# Mutating a minibinder against hemerythrin

The target is hemerythrin from Desulfobacterales, possibly a single domain of it.

Target sequence: MTAISWTDDILIHVDIIDNQHKKLLELLNDLYDAMNRGEDKEALVPTIAAMADYTFYHFMTEEKLFERFEYPEAVSHKKEHRYFAKQVTEFQNRFDRGETVLSEDILLFLKSWINNHVKKSDQKLGPFLNTRS

Starting binder: RAERRLRALLDGLREVDERLAIRLERLFEFYFGDMDEREQARFVVRFGQRLIRFSPEVAELFGVDAERLRRAAERGLERALRQ

In silico complex, binder last:
């Protein structure tokens, strides 16, 4: 399973968001590299938690900008954030209770969601913010 | 129980910046308000730990003093754990 390559078409040209997207992709790629090296799956759980925590900070950043600039798509965009947070939180809770194990399914979810969100939803945000700032 | 824990976590933050405390309360309800109360109460602890961990970033984002935010979050987490 391959990680996400950083390319110029990911840029939305809003520095704080682009920097956070770069950090998110770095965390995801580090996770996949560790998995590909055969690191113990239980050792990866704190890294998944750290990535989820950074994503939470990233969501706060975007939502503050939504509010400051009255972004028309704010409600639908926040629902995407909520869906991600719910999926990751439910995984963490099931894992903590011993009801699931770390599998490729959660890693594929993280990759797919982040890629789609960055390349689709956040791409709509960039032009809006650049006309306002 | 979850509501009392969240209030305990955020009360000190109101002294740092009341608007920030209100935003964090709304954010918690939006993201986690549909969890059962037991899980919400546990997640208040994680929420407090996140605030401490990212206090420099959150402080910069909202224009508040980072050290004041960190200490308020630490005291708030301590109070929340007693709930």
């Amino acid at each position: 399973m391959t990680a996400i390559s950083w390319t110029d078409d990911i840029l939305i040209h809003v520095d704080i968001i682009d920097n956070q997207h770069k950090k998110l992709l770095e965390l995801l790629n580090d996770l996949y590299d560790a998995m590909n090296r055969g690191e113990d799956k239980e050792a990866l759980v704190p890294t998944i938690a750290a990535m989820a925590d950074y994503t939470f900070y990233h969501f706060m950043t975007e939502e503050k900008l939504f509010e400051r600039f009255e972004y028309p798509e704010a409600v639908s965009h926040k629902k995407e954030h909520r869906y991600f947070a719910k999926q990751v939180t439910e995984f963490q809770n099931r894992f903590d209770r011993g009801e699931t194990v770390l599998s490729e399914d959660i890693l594929l979810f993280l990759k797919s969601w982040i890629n789609n969100h960055v390349k689709k939803s956040d791409q709509k945000l960039g032009p809006f913010l650049n006309t306002r700032s | 129980r979850a509501e009392r824990r969240l209030r305990a976590l955020l009360d000190g933050l109101r002294e740092v910046d009341e608007r920030l405390a209100i935003r964090l309360e709304r954010l918690f309800e939006f993201y986690f308000g549909d969890m059962d109360e037991r899980e919400q109460a546990r997640f208040v602890v994680r929420f407090g730990q996140r605030l401490i961990r990212f206090s420099p970033e959150v402080a910069e984002l909202f224009g508040v003093d980072a050290e004041r935010l960190r200490r308020a979050a630490e005291r708030g987490l301590e109070r929340a754990l007693r709930q």

All structures and binding effects here were predicted by computer, not measured in a laboratory.

## 1. Positions 39, 50 and 57

With E to H at position 39, R to E at position 50 and E to F at position 57, predicted binding worsened sharply. In the binder's third helix, E39 had only grazed the target, E57 had rested on target Y57, and R50 had touched target F56 and formed a salt bridge with target D53. The variant could not be placed reliably. Putting an acid beside D53 was a plausible cause, though not tested alone.

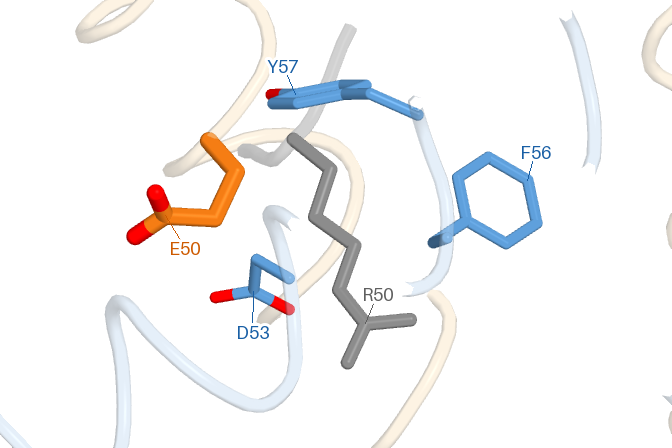
R to E at position 50 near target D53, F56 and Y57, with the old side chain gray, the new one orange and target residues blue. Dashes in these pictures mark polar contacts in a single prediction; the discussion ignores those that don't recur across predictions.

## 2. Positions 32 and 61

Given F to H at position 32 and L to A at position 61, the binder was predicted to bind far less readily. Its F32, in the second helix, had lain against target F56, and L61, in the third, against target M60, T61 and K64. Both mutations gave up hydrophobic surface, so either could explain why no dependable pose emerged.

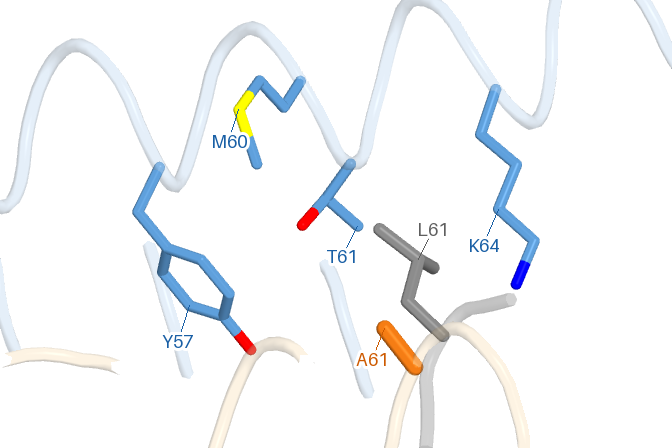
L to A at position 61, with target Y57, M60, T61 and K64.

## 3. Position 61

The variant with L to K at position 61 was predicted to bind much less tightly than the working design, still the starting sequence. Its placement was uncertain. The target patch around M60 probably needed leucine's compact, nonpolar shape, and lysine also risked repulsion from target K64.

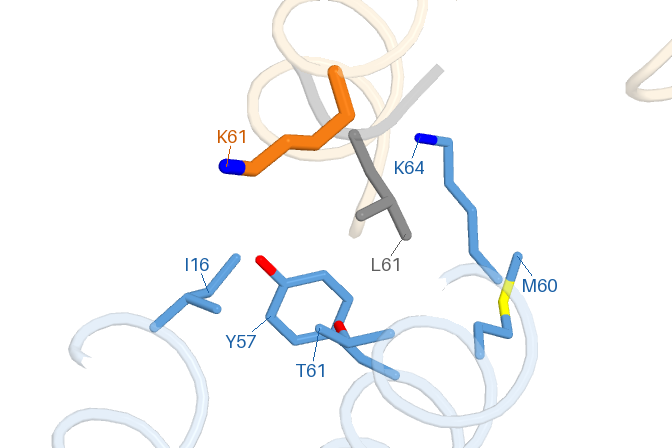
L to K at position 61, overlaid on the earlier pose, with target Y57, M60, T61 and K64.

## 4. Positions 53 and 57

Introducing R to Q at position 53 and E to A at position 57 greatly loosened the modelled grip. Binder R53, in the third helix, had touched target A50 and paired with target D53. Glutamine could not supply that charge, and alanine offered little to cover target Y57. No trustworthy pose resulted, and the two effects could not be separated.

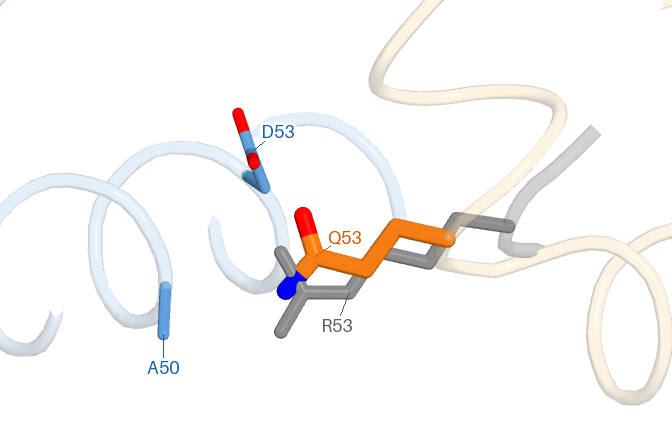
R to Q at position 53, with target A50 and D53.

## 5. Positions 35, 61 and 62

For M to N at position 35, L to P at position 61 and F to W at position 62, the computed verdict was much weaker binding, with an unresolved pose. Binder M35, in the loop between the second and third helices, had contacted target T89, while F62 had joined L61 on target M60 and K64. Proline may have disrupted the helix, although the other mutations could also have contributed.

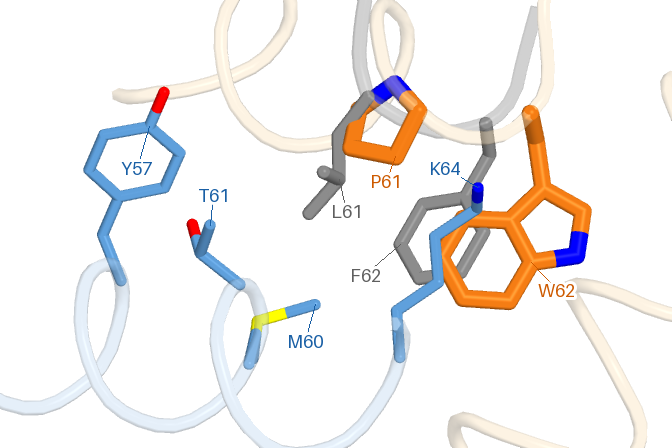
L to P at position 61 and F to W at position 62, overlaid on the earlier pose, with target Y57, M60, T61 and K64.

## 6. Positions 31, 32 and 46

Carrying Y to A at position 31, F to M at position 32 and R to Q at position 46, the binder was expected to bind far less readily. Its second-helix Y31 had nestled among target F59, H81, R82 and A85 and hydrogen-bonded to target E63. Its third-helix R46 had paired with target D96. Losing two rings and a salt bridge together plausibly explained the lack of a convincing pose.

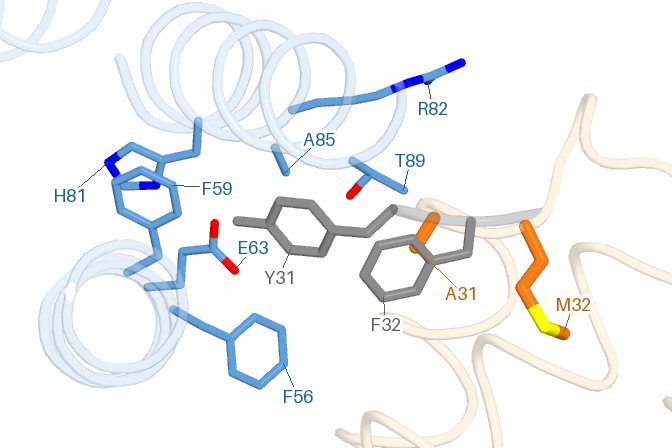
Y to A at position 31 and F to M at position 32, overlaid on the earlier pose, with target F56, F59, E63, H81, R82, A85 and T89.

## 7. Positions 30 and 39

The design combining F to I at position 30 and E to L at position 39 bound much less tightly in the prediction, with no clear placement. Binder F30, in the second helix, had leaned on target K78 and R82, whose long, positive side chains can suit an aromatic face. Losing that ring seemed a likelier cause than replacing the peripheral E39, but neither was isolated.

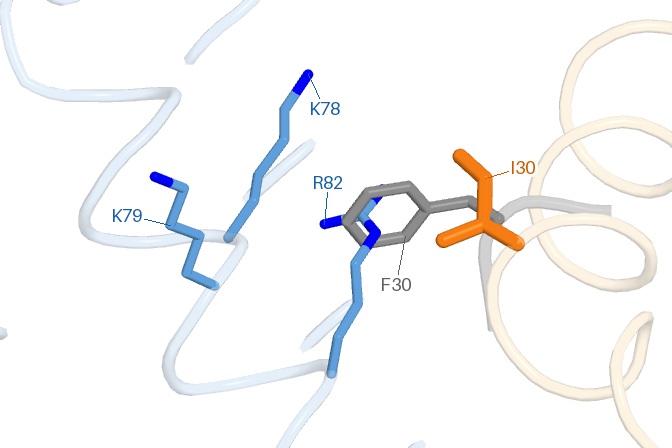
F to I at position 30, with target K78, K79 and R82.

## 8. Position 43

Making F to Y at position 43 improved the predicted grip, and this became the working design. The third-helix ring stayed against target T89. Elsewhere, binder R46 gained a hydrogen bond to target N93 and binder R50 gained one to target Q92, while binder L27 lost contact with target F56 and binder M35 with T89. The added hydroxyl had no evident partner here, so the benefit may have come from a small shift in seating.

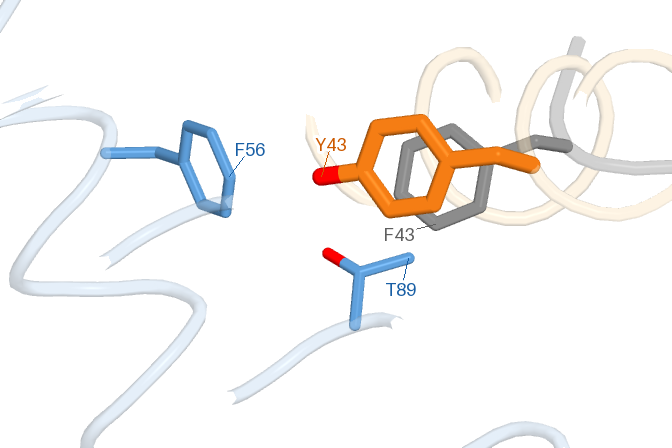
F to Y at position 43, with target F56 and T89.

## 9. Positions 32 and 34

After F to W at position 32 and D to I at position 34, computed binding fell steeply and the pose became unreliable. In the working design, F32 had touched target F56, A85 and T89, and D34, in the loop, had paired with target K86. Tryptophan may have crowded its site, while isoleucine removed the charge needed for that salt bridge.

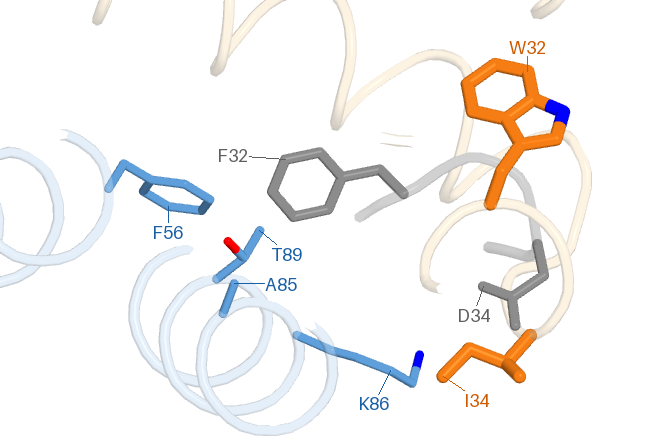
F to W at position 32 and D to I at position 34, with target F56, A85, K86 and T89.

## 10. Positions 23, 27 and 30

With R to M at position 23, L to I at position 27 and F to K at position 30, the binder was predicted to engage far less readily. Along its second helix, R23 had paired with target E67, and L27 had just brushed target M60 and E63. Replacing F30 with a positive charge beside target K78 and R82 was a reasonable suspect, but no firm pose was available to check.

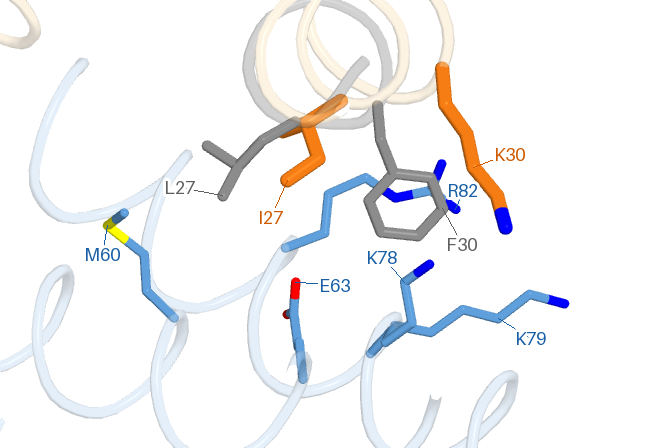
F to K at position 30 and L to I at position 27, overlaid on the earlier pose, with target M60, E63, K78, K79 and R82.

## 11. Positions 32, 50 and 61

The variant with F to I at position 32, R to H at position 50 and L to N at position 61 was expected to bind much less tightly, and its position was unclear. Histidine probably lacked the reach and charge that binder R50 had brought to target D53 and Q92. The other mutations removed a ring from target F56 and put a polar group by target M60, so blame could not be assigned.

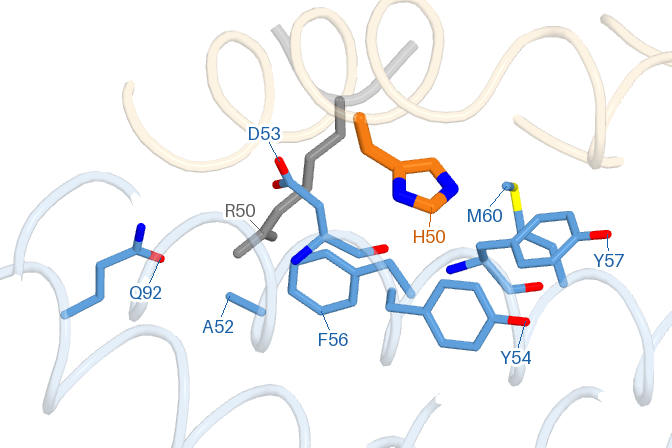
R to H at position 50, with target D53, F56, Y57 and Q92.

## 12. Position 57

Putting E to R at position 57 into the working design greatly weakened its modelled hold, leaving no credible pose. Binder E57 had simply rested against target Y57, without a salt bridge, so the contacts did not explain so large a loss. Designs with phenylalanine or alanine here had also suffered, though alongside other mutations.

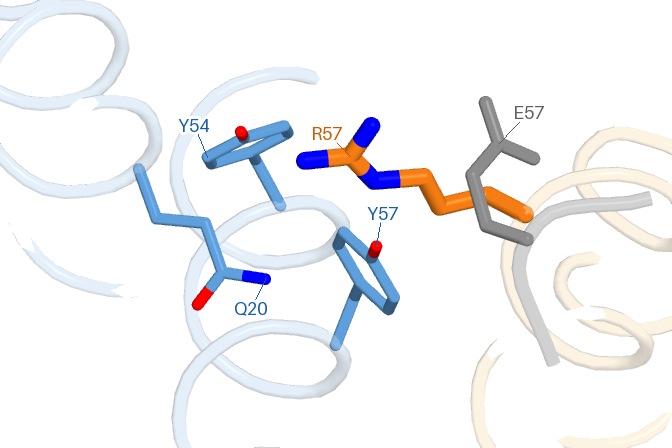
E to R at position 57, overlaid on the earlier pose, with target Q20, Y54 and Y57.

## 13. Positions 31, 42 and 50

For Y to L at position 31, R to A at position 42 and R to Y at position 50, the prediction was far poorer binding and an uncertain placement. Leucine could not keep binder Y31's hydrogen bond to target E63, nor tyrosine binder R50's salt bridge to target D53. Removing third-helix R42 from beside target R97 should have eased repulsion, but any benefit was hidden.

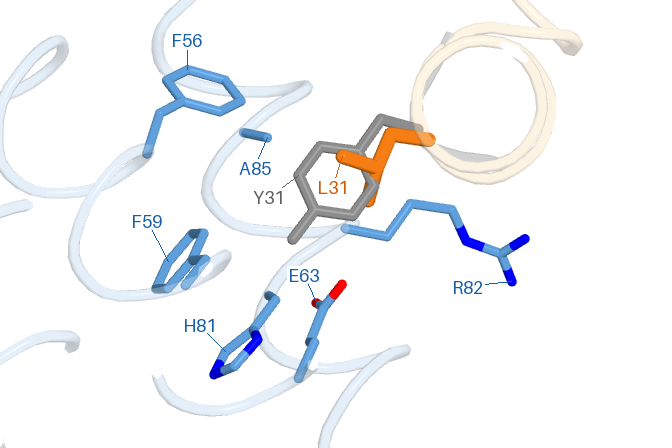
Y to L at position 31, overlaid on the earlier pose, with target F56, F59, E63, H81, R82 and A85.

## 14. Position 31

With only Y to N at position 31, the binder was computed to bind far less readily. Asparagine still touched target R82 but lost target F56, F59, H81 and A85, along with the E63 hydrogen bond. Binder F32 and Y43 also slipped off target T89, and a new salt bridge between binder R26 and target E67 did not compensate. As the alanine and leucine designs had hinted, this site seemed to need both tyrosine's ring and its far-reaching hydroxyl.

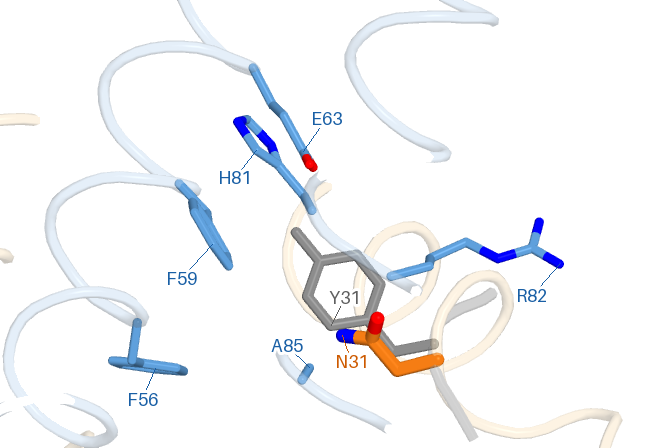
Y to N at position 31, with target F56, F59, E63, H81, R82 and A85.

## 15. Positions 35 and 42

The variant with M to L at position 35 and R to E at position 42 was predicted to bind more tightly and became the working design, retaining Y43. Binder R42 had faced the like charge of target R97, whereas E42 formed a salt bridge with it. Binder M35 had lain on target E90, while L35 only skimmed target K86, and binder L61 lost a backbone hydrogen bond to target K64. Turning repulsion into attraction was the likeliest explanation, though it was not tested alone.

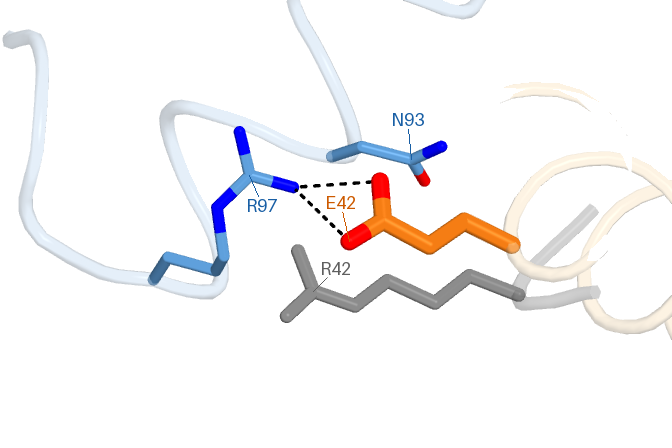
R to E at position 42, with target N93 and R97.

## 16. Positions 20, 23 and 38

Adding L to F at position 20, R to E at position 23 and R to E at position 38 strengthened the predicted grip, and all three joined the working design. Binder position 20, in the second helix, made no lasting target contact either way. Binder E23 traded the salt bridge with target E67 for one with target K64, despite remaining near E67's negative charge. In the third helix, E38 had no steady partner but removed another positive charge near target R97.

Some packing by binder Y31 and F32 was lost. Relief of repulsion may have outweighed that, but no single mutation could be credited.

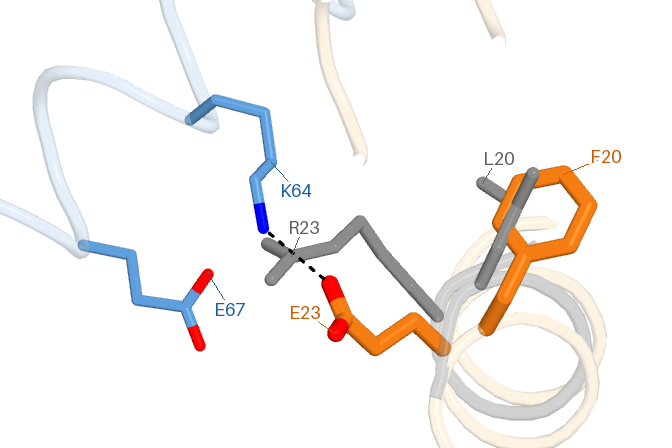
R to E at position 23 and L to F at position 20, with target K64 and E67.

## 17. Position 27

With L to E at position 27, predicted binding worsened, and the mutation was not kept. Binder L27 had covered target F56 and M60, whereas glutamate lost both and sat near the negative target E63. Gains elsewhere, including binder Y31 against target H81 and binder L51 against F56, apparently did not offset putting a charge on this hydrophobic patch.

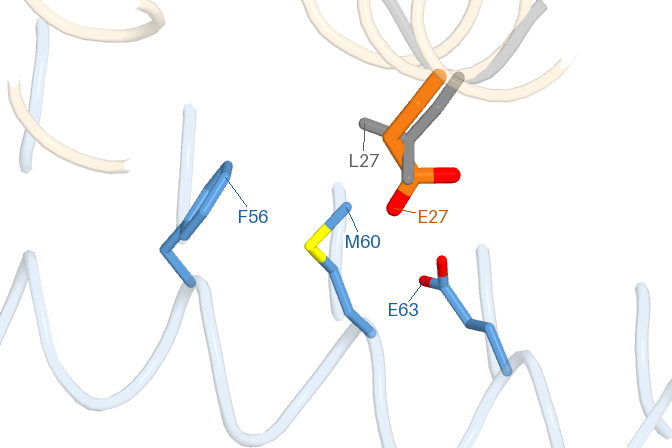
L to E at position 27, with target F56, M60 and E63.

## What this target wants from a binder

Design 16 was best overall, with a confidently modelled interface and far better predicted binding than the start. It carried F20, E23, L35, E38, E42 and Y43.

Final binder: RAERRLRALLDGLREVDERFAIELERLFEFYFGDLDEEEQAEYVVRFGQRLIRFSPEVAELFGVDAERLRRAAERGLERALRQ

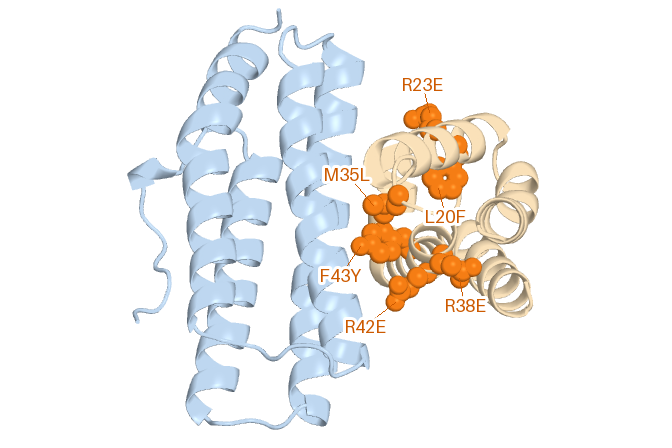
The final complex, with the target pale blue, the binder pale orange and side chains that differ from the start as orange spheres.

The predictions favored nonpolar cover over target F56 and M60, supplied by binder L27, F47, V58, L61 and F62, with binder F54 against target Y54 and Y57. Single mutations supported keeping the binder's L27, Y31, E57 and L61, and choosing Y43, which in the final model also hydrogen-bonded to the backbone of target E90. Support for the rings of binder F30 and F32 came only from contacts and combined mutations.

Around that center, the models favored complementary charges: binder R50 and R53 for target D53, binder R46 for target D96, and binder E23, D34 and E42 for target K64, K86 and R97, respectively. They argued against charges at binder positions 27 and 61, smaller side chains at 31, arginine at 57 and, more tentatively, positive residues facing target R97.